The difficulty with this site, on an integrative and conjugative element protein, is that its greasy and polar parts are interleaved. Its helices present leucines and isoleucines among lysines, acids and serines, with a short loop running between them. A binder has to cover the hydrocarbon without stranding polar groups away from water. The structures and binding effects here are all predictions, obtained by evaluating modelled interfaces rather than by measurement.

The target sequence is: MRSHLGVRLSYEAKYYLESIQALIQEKLDAKINEQDVENLEKATKSYLKEIDNELGATSVTLILKASASSILEEAFEKTKSLSLKDWHKLDNEMKHSISSIPKDKDVGTLSVRFFLENSIITSLEGYQKEFMTSEMVRQVRLSYVIKLVIFGYYKEIMQ

The starting design, a helical minibinder of 68 residues, is: DEESPSEEFFEAIGAFFSRLFMPGVDRPGLTPEEIAELERFVEAFGEEYGEPAKAYALQILEFLRRFQ

Computed backbone of the complex, before any changes:
């Protein structure tokens, strides 16, 4: 069973997420020929305009966009077996990586609505306490947990 | 917010495309269970919006079947 999870991500988290989305989109574009795109776009304009004018104006590449929810779920699955020591190492690597992220882009919408399996949401919420250091008074924010989970996957596939 | 049937359909499509091309995942294509789930979304979309919308959804499903 799935539930919505709304989160305001940092710029860095969006950067990691969008980098993975772009890689998925490249693989998709390599498999779709131009005639398929034209046929789907004609069908979109023909059929979906009757439902919603904005949908009828949408390009196929916007409709076939990589799912942020699926990326977060895969990132969770790839990282769920990490030990706490591994998470601390990953967190340090992420902090060193942040200084090299381009910051000259205007980051649009930082609010993301994930649609996730309930067990994954529960596990991410559990990480908020597990990732606390001994000096912290409050648990880690959920948006930071999500950033670290996404970064763990990003590091593996992009570096 | 409640998701409309069109939002649910396109989110499902995006999820299936993402899973097909997820980096570092060894997947040959869509499973029979995934195809059955897409067929249910096509039927629900057509029941909500009528035959032109169903025809469009079927074109997308036919395209996705090439990755089975």

Mutations are always in the binder, and each variant is compared with the baseline, the best design up to that point.

We begin with A53L and F63T, both in helix 3. A53 has no consistent partner, while F63 rests against the target's I32 and D36. In this mutant, predicted target binding is diminished. No reliable pose emerges, so there are no new contacts to inspect. Threonine may be too small to replace the ring, but the added bulk at position 53 could also be responsible.

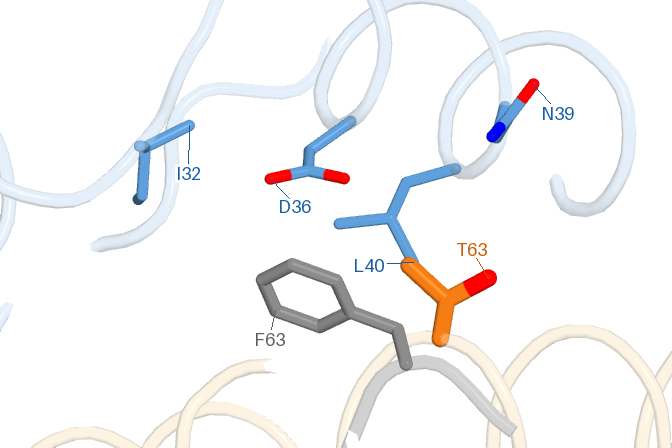
F63T, with the old side chain in gray, the new one in orange, and target residues I32, D36, N39 and L40 in blue. The close-ups each come from a single predicted structure, whose polar contacts are dashed; only those that persist from model to model count as bonds in the text.

Y56W and L64I lie in the same helix. Y56 sits among the target's A43, T44, Y47 and L48 and hydrogen-bonds to T44, whereas the binder's L64 makes no lasting contact. Computed against the baseline, the outcome is negative for binding. The placement becomes uncertain. Tryptophan is larger and lacks the tyrosine hydroxyl, a plausible misfit, though I cannot separate it from L64I.

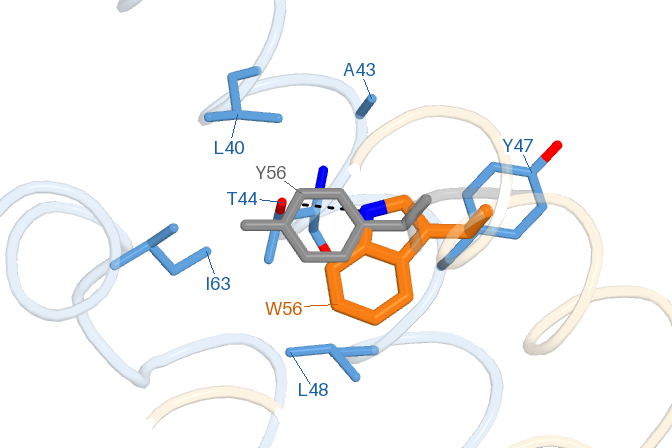
Y56W among target residues A43, T44, Y47 and L48.

Next come F17Y in helix 1 and P52V in helix 3. F17 touches the target's L28 and L64, and P52 its Y47 and E50. For this variant, binding is expected to deteriorate, and the complex is poorly defined. A hydroxyl could be costly to bury between leucines, or losing the proline could alter the start of helix 3.

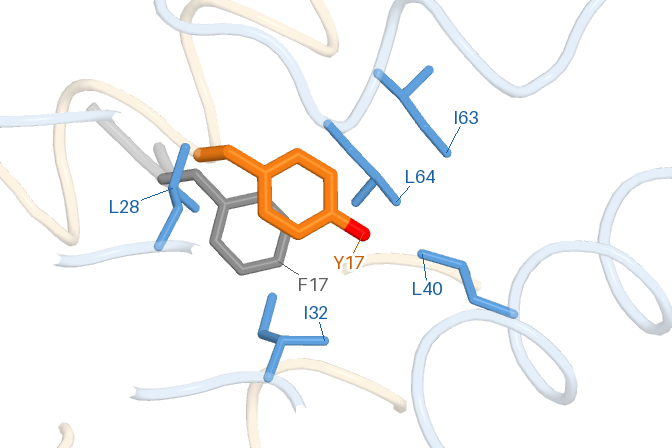
F17Y with target residues L28, I32 and L64.

M22L changes a residue in the loop after helix 1, where methionine reaches the target's I24, S70, I71, E74 and Y153. The variant shows reduced binding in the prediction, with no dependable docking arrangement. Perhaps branched leucine adapts less easily than flexible methionine, at least in this sequence background.

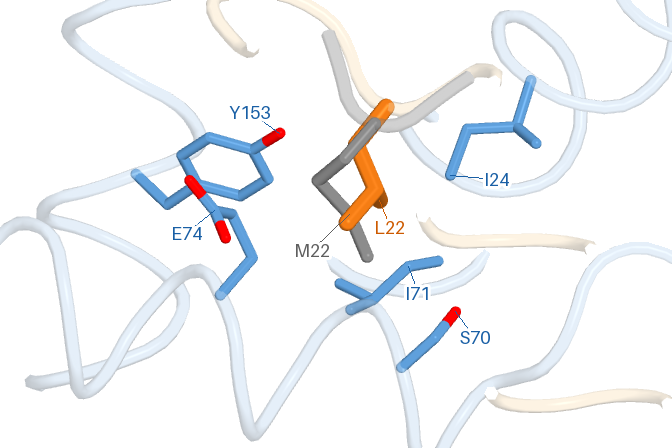
M22L among target residues I24, S70, I71, E74 and Y153.

F21E and F63H replace two phenylalanines. F21, at the end of helix 1, lies along the target's K27, L28 and K31, and F63 meets its I32 and D36. The mutant's modelled binding is weakened, and its position is unresolved. Glutamate might seem a natural partner for two lysines, but I suspect the ring is covering their aliphatic stems and the leucine. The more polar histidine may contribute too.

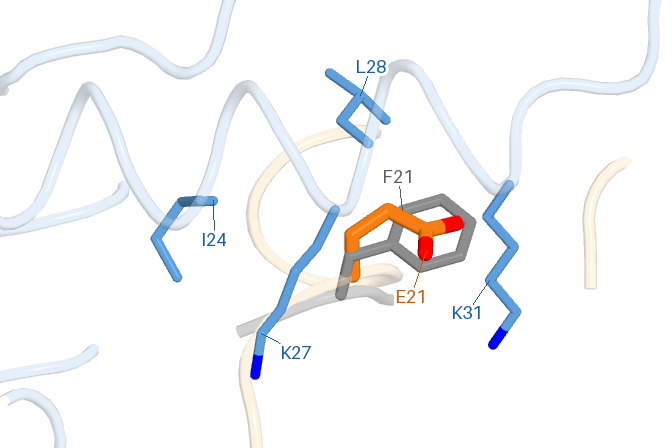
F21E beside target residues I24, K27, L28 and K31.

E3Q and P23Y both fall in loops. E3 touches the target's H4, while P23 nestles against the target's L23, I24 and I157 and makes a backbone hydrogen bond to its Y153. Relative to the baseline, the computed effect on binding is negative. With no trustworthy pose, I can only suggest that tyrosine crowds the space proline fills, or loosens the loop.

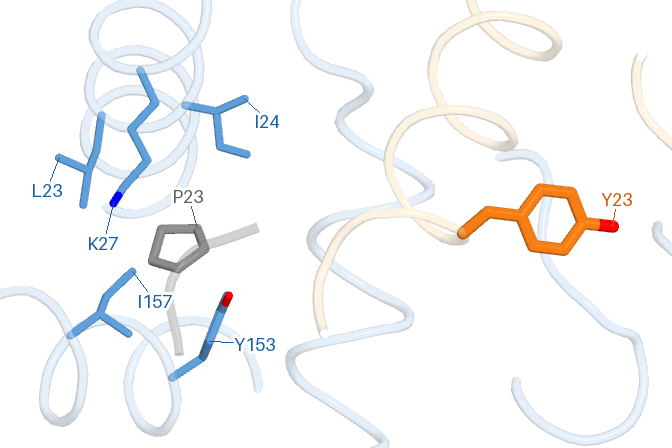
P23Y, overlaid on the baseline's pose, with target residues L23, I24, Y153 and I157.

E11S and Y56V pair a helix 1 glutamate that has no regular partner with the tyrosine bonded to the target's T44. For this variant, predicted binding deteriorates. The model does not settle on a complex. Valine can neither make that hydrogen bond nor match the ring's reach, which seems the likelier cause, although E11S is not excluded.

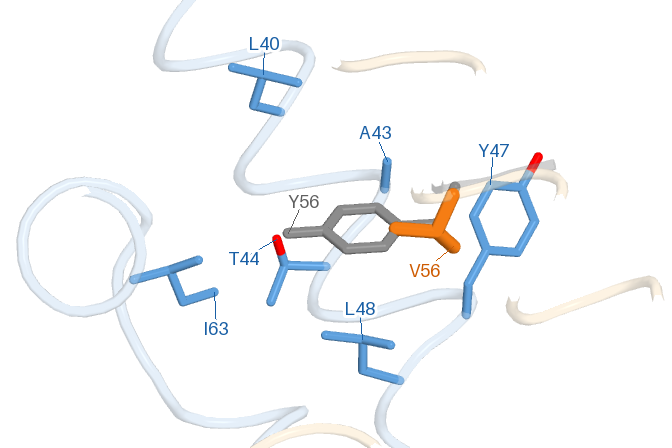
Y56V, superimposed on the baseline's pose, with target residues A43, T44, Y47 and L48.

Q59E adds a charge to helix 3, where glutamine only grazes the target's N39, L40 and A43. The variant shows essentially unchanged predicted binding. Glutamate just brushes the target's A43 and Y47, so the position is probably too peripheral for the charge to matter. The mutation is not kept.

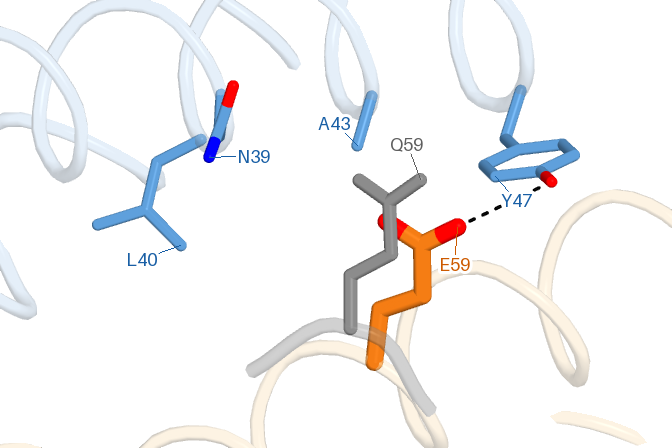
Q59E near target residues N39, L40, A43 and Y47.

Y56K and F67L exchange two rings in helix 3, the first seated around the target's T44 and Y47, the second against its K31. In this mutant, computed binding is diminished, and no convincing pose is found. Lysine would bring a charge into a largely nonpolar patch and leucine would offer less surface than phenylalanine, so either could be at fault.

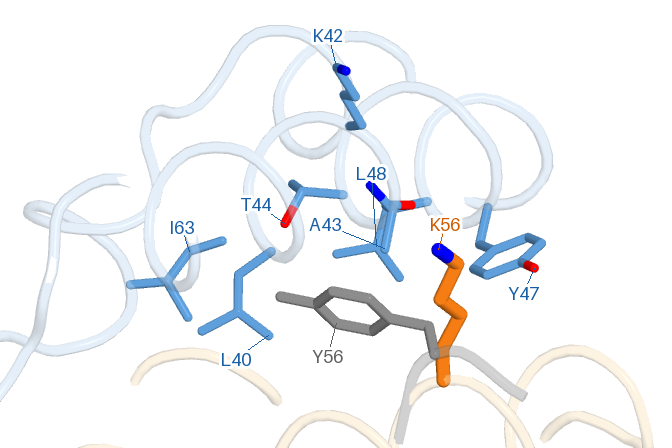
Y56K, placed in the baseline's pose, with target residues A43, T44, Y47 and L48.

R19Y removes a helix 1 arginine that sits near another positive charge, the target's R2. Computed against the baseline, the outcome is about flat for binding. Tyrosine does contact the target's S70 and hydrogen-bond to its E73, and the contacts do not explain why this brings no gain. R19 stays.

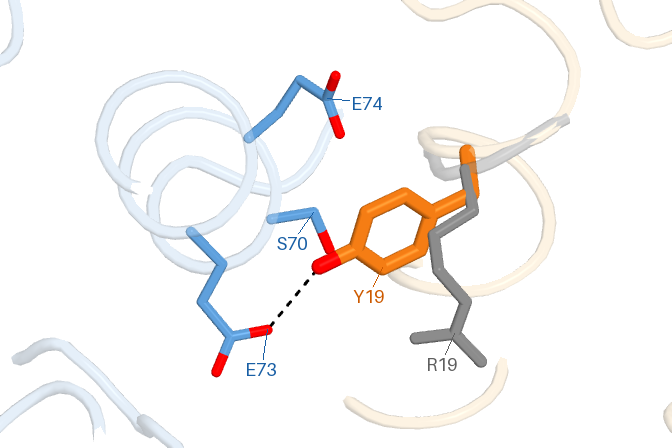
R19Y with target residues S70, E73 and E74.

E3Q now appears alone, at the N-terminal position that touches the target's H4. For this variant, binding is predicted to improve. Glutamine keeps that contact, and elsewhere the binder's Q59 settles against the target's A43. Removing a negative charge may help, though the local contacts offer no clear reason. E3Q joins the baseline, and the result points to P23Y as the liability in the earlier pair.

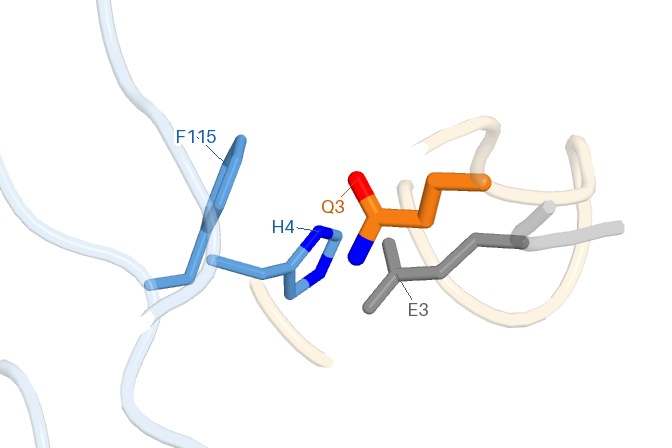
E3Q beside target residues H4 and F115.

G14T and S18W enlarge two helix 1 residues facing the target's short loop. G14 skims K65 and S67 in that loop, and S18 hydrogen-bonds to the S67 backbone. The variant shows greatly reduced binding in the model and cannot be placed with confidence. Tryptophan probably overfills a tight spot and forfeits the serine's bond, while threonine's share is unknown.

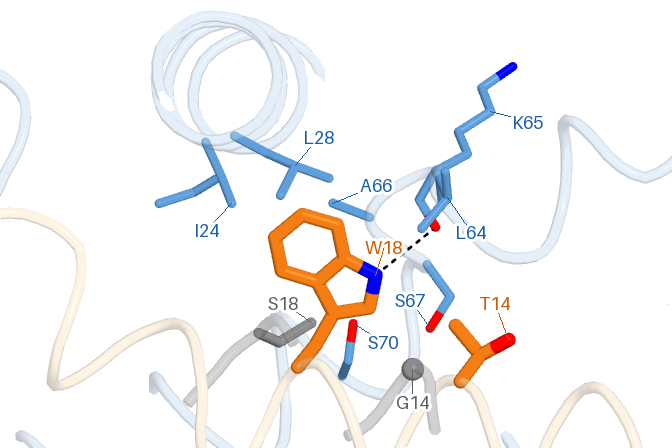
S18W and G14T with target residues L64, K65, A66, S67 and S70.

M22N and F63I alter the methionine lying among the target's I24, I71 and Y153, and the phenylalanine now touching its L28, I32 and D36. The mutant's predicted binding is sharply diminished, again without a well-defined complex. An amide would be a poor match for those isoleucines, and isoleucine at position 63 may not reproduce the ring's flat packing.

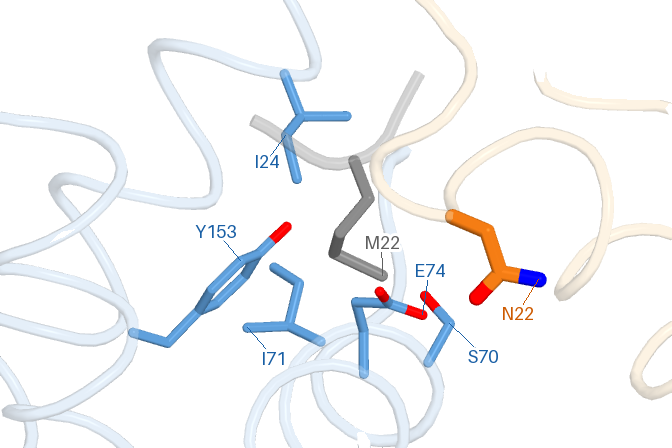
M22N among target residues I24, S70, I71, E74 and Y153.

A15L is in helix 1 and its companion, F41Y, in helix 2. A15 scarcely reaches the target's S67 and S70, and F41 has no persistent contact. Against the baseline, the computed outcome is strongly positive for binding. L15 lies against the target's R2, S69 and S70, and Y41 meets its F115. The binder also gains a salt bridge from E7 to target R113, packing from E8 to F115, and a hydrogen bond from E11 to target H4. Its F45, Q59 and F63 lose touch with the target's Y47, A43 and L28, respectively. I read this as a shift toward the target's strands, though neither mutation can claim it alone. Both are carried forward.

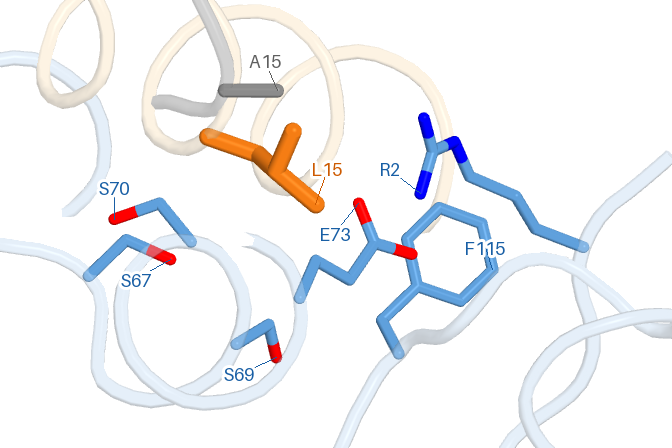
A15L with target residues R2, S67, S69 and S70.

S18Y and Y56T change the serine that touches and hydrogen-bonds to the target's S67, and the tyrosine bonded to its T44. For this variant, binding is expected to deteriorate severely. No pose is secure enough to interpret. The result fits the earlier suggestions of little room at position 18 and a preference for tyrosine at 56, without distinguishing them.

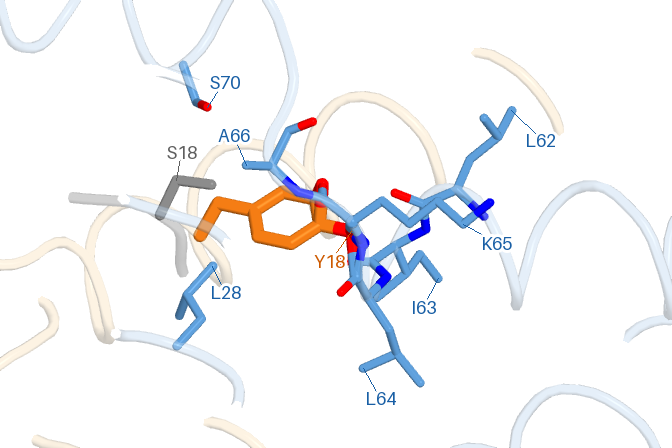
S18Y near target residues L64, K65, A66 and S70.

V25A and F45V trim a loop valine resting on the target's E74 and a helix 2 phenylalanine resting on its L48. The variant shows much weaker predicted binding. A25 makes only glancing contact with the target's E74 and K78, V45 has no steady partner, and the salt bridge from E7 to target R113 disappears. Lost packing at either site, or both, is the likely cause.

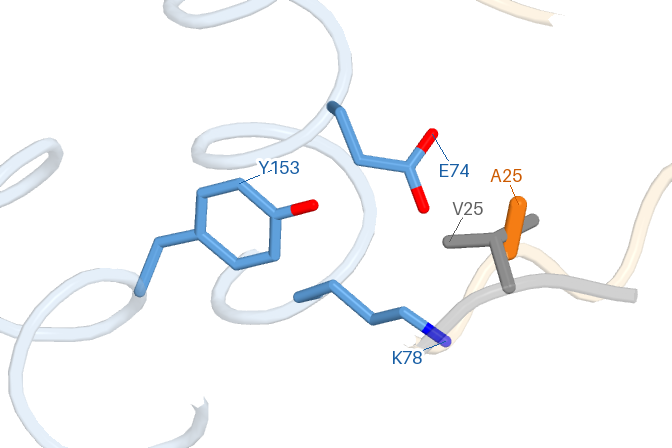
V25A beside target residues E74, K78 and Y153.

G14R and M22L involve the glycine that now lightly touches the target's L62, I63 and S67, and the methionine between its I24 and I71. In this mutant, modelled binding is enhanced. R14 lies along the target's I63, K65 and S67 and hydrogen-bonds to the backbone of its K65 and A66, while L22 keeps the methionine's partners. S18 adds packing against target A66 and a hydrogen bond to target S70, P23 reaches target I20, and E8 leaves target F115. Since M22L alone was unfavorable in the starting design, arginine probably drives the gain, although the background has changed. Both enter the baseline.

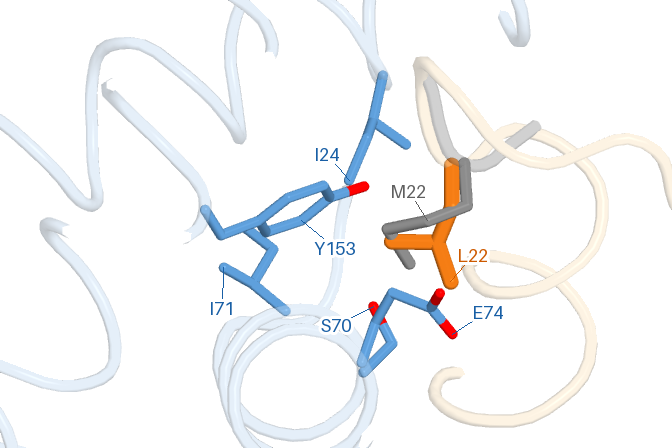
M22L with target residues I24, S70, I71, E74 and Y153.

R14H replaces that arginine, which spans the target's I63 and the adjoining loop. Computed against the baseline, the outcome is strongly negative for binding. Histidine keeps the bond to the target's K65 backbone and the contact with its S67, but loses the A66 bond and the packing along I63 and K65. Elsewhere, P23 stops packing against target Y153 and F63 against target I32, while F10 picks up target L48. Arginine's length and multiple hydrogen-bond donors appear to matter here, and it stays.

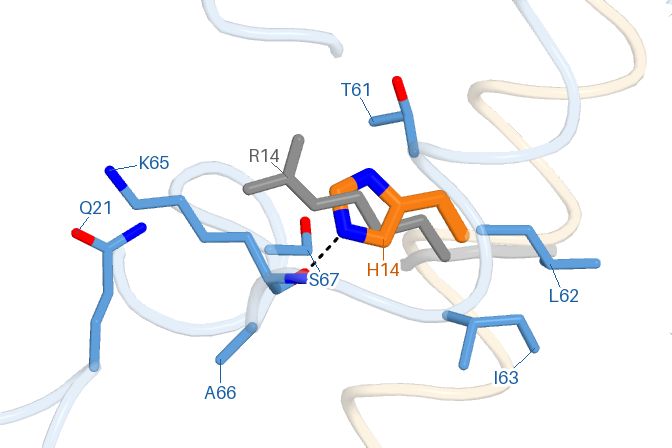
R14H with target residues I63, K65, A66 and S67.

The best design overall carries E3Q, G14R, A15L, M22L and F41Y. It is predicted to bind far better than the start, through a confidently modelled interface.

Its sequence is: DEQSPSEEFFEAIRLFFSRLFLPGVDRPGLTPEEIAELERYVEAFGEEYGEPAKAYALQILEFLRRFQ

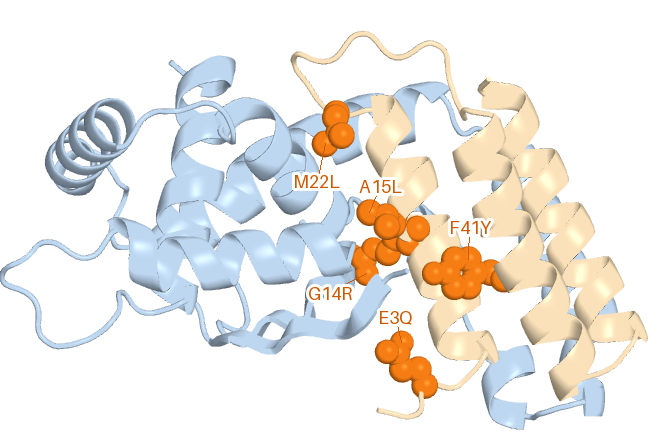
The whole final complex, with the target in pale blue, the binder in pale orange, and side chains that differ from the start as orange spheres.

For this target, the predictions favor broad nonpolar coverage with a few well-placed polar groups. Aromatic residues at binder positions 17, 21, 45, 63 and 67 cover the target's helices, and Y56 combines packing with a hydrogen bond to target T44. Facing the target's loop, they favor a long hydrogen-bond donor, arginine, at position 14 and a small serine at 18. The binder's own loop does best with a hydrophobic residue at 22, proline at 23 and valine at 25, though leucine at 22 succeeds only in the variant that also brings R14. Toward the strands, glutamine at 3 and the pairing of leucine at 15 with tyrosine at 41 are preferred.

The changes tried at positions 19 and 59 make little computed difference. The predictions argue against bulk at 18 or 23, histidine in place of arginine at 14, replacing Y56, and making the hydrophobic contact residues smaller or more polar. Most of those warnings come from paired mutations, so they are firmer as a pattern than for any single position.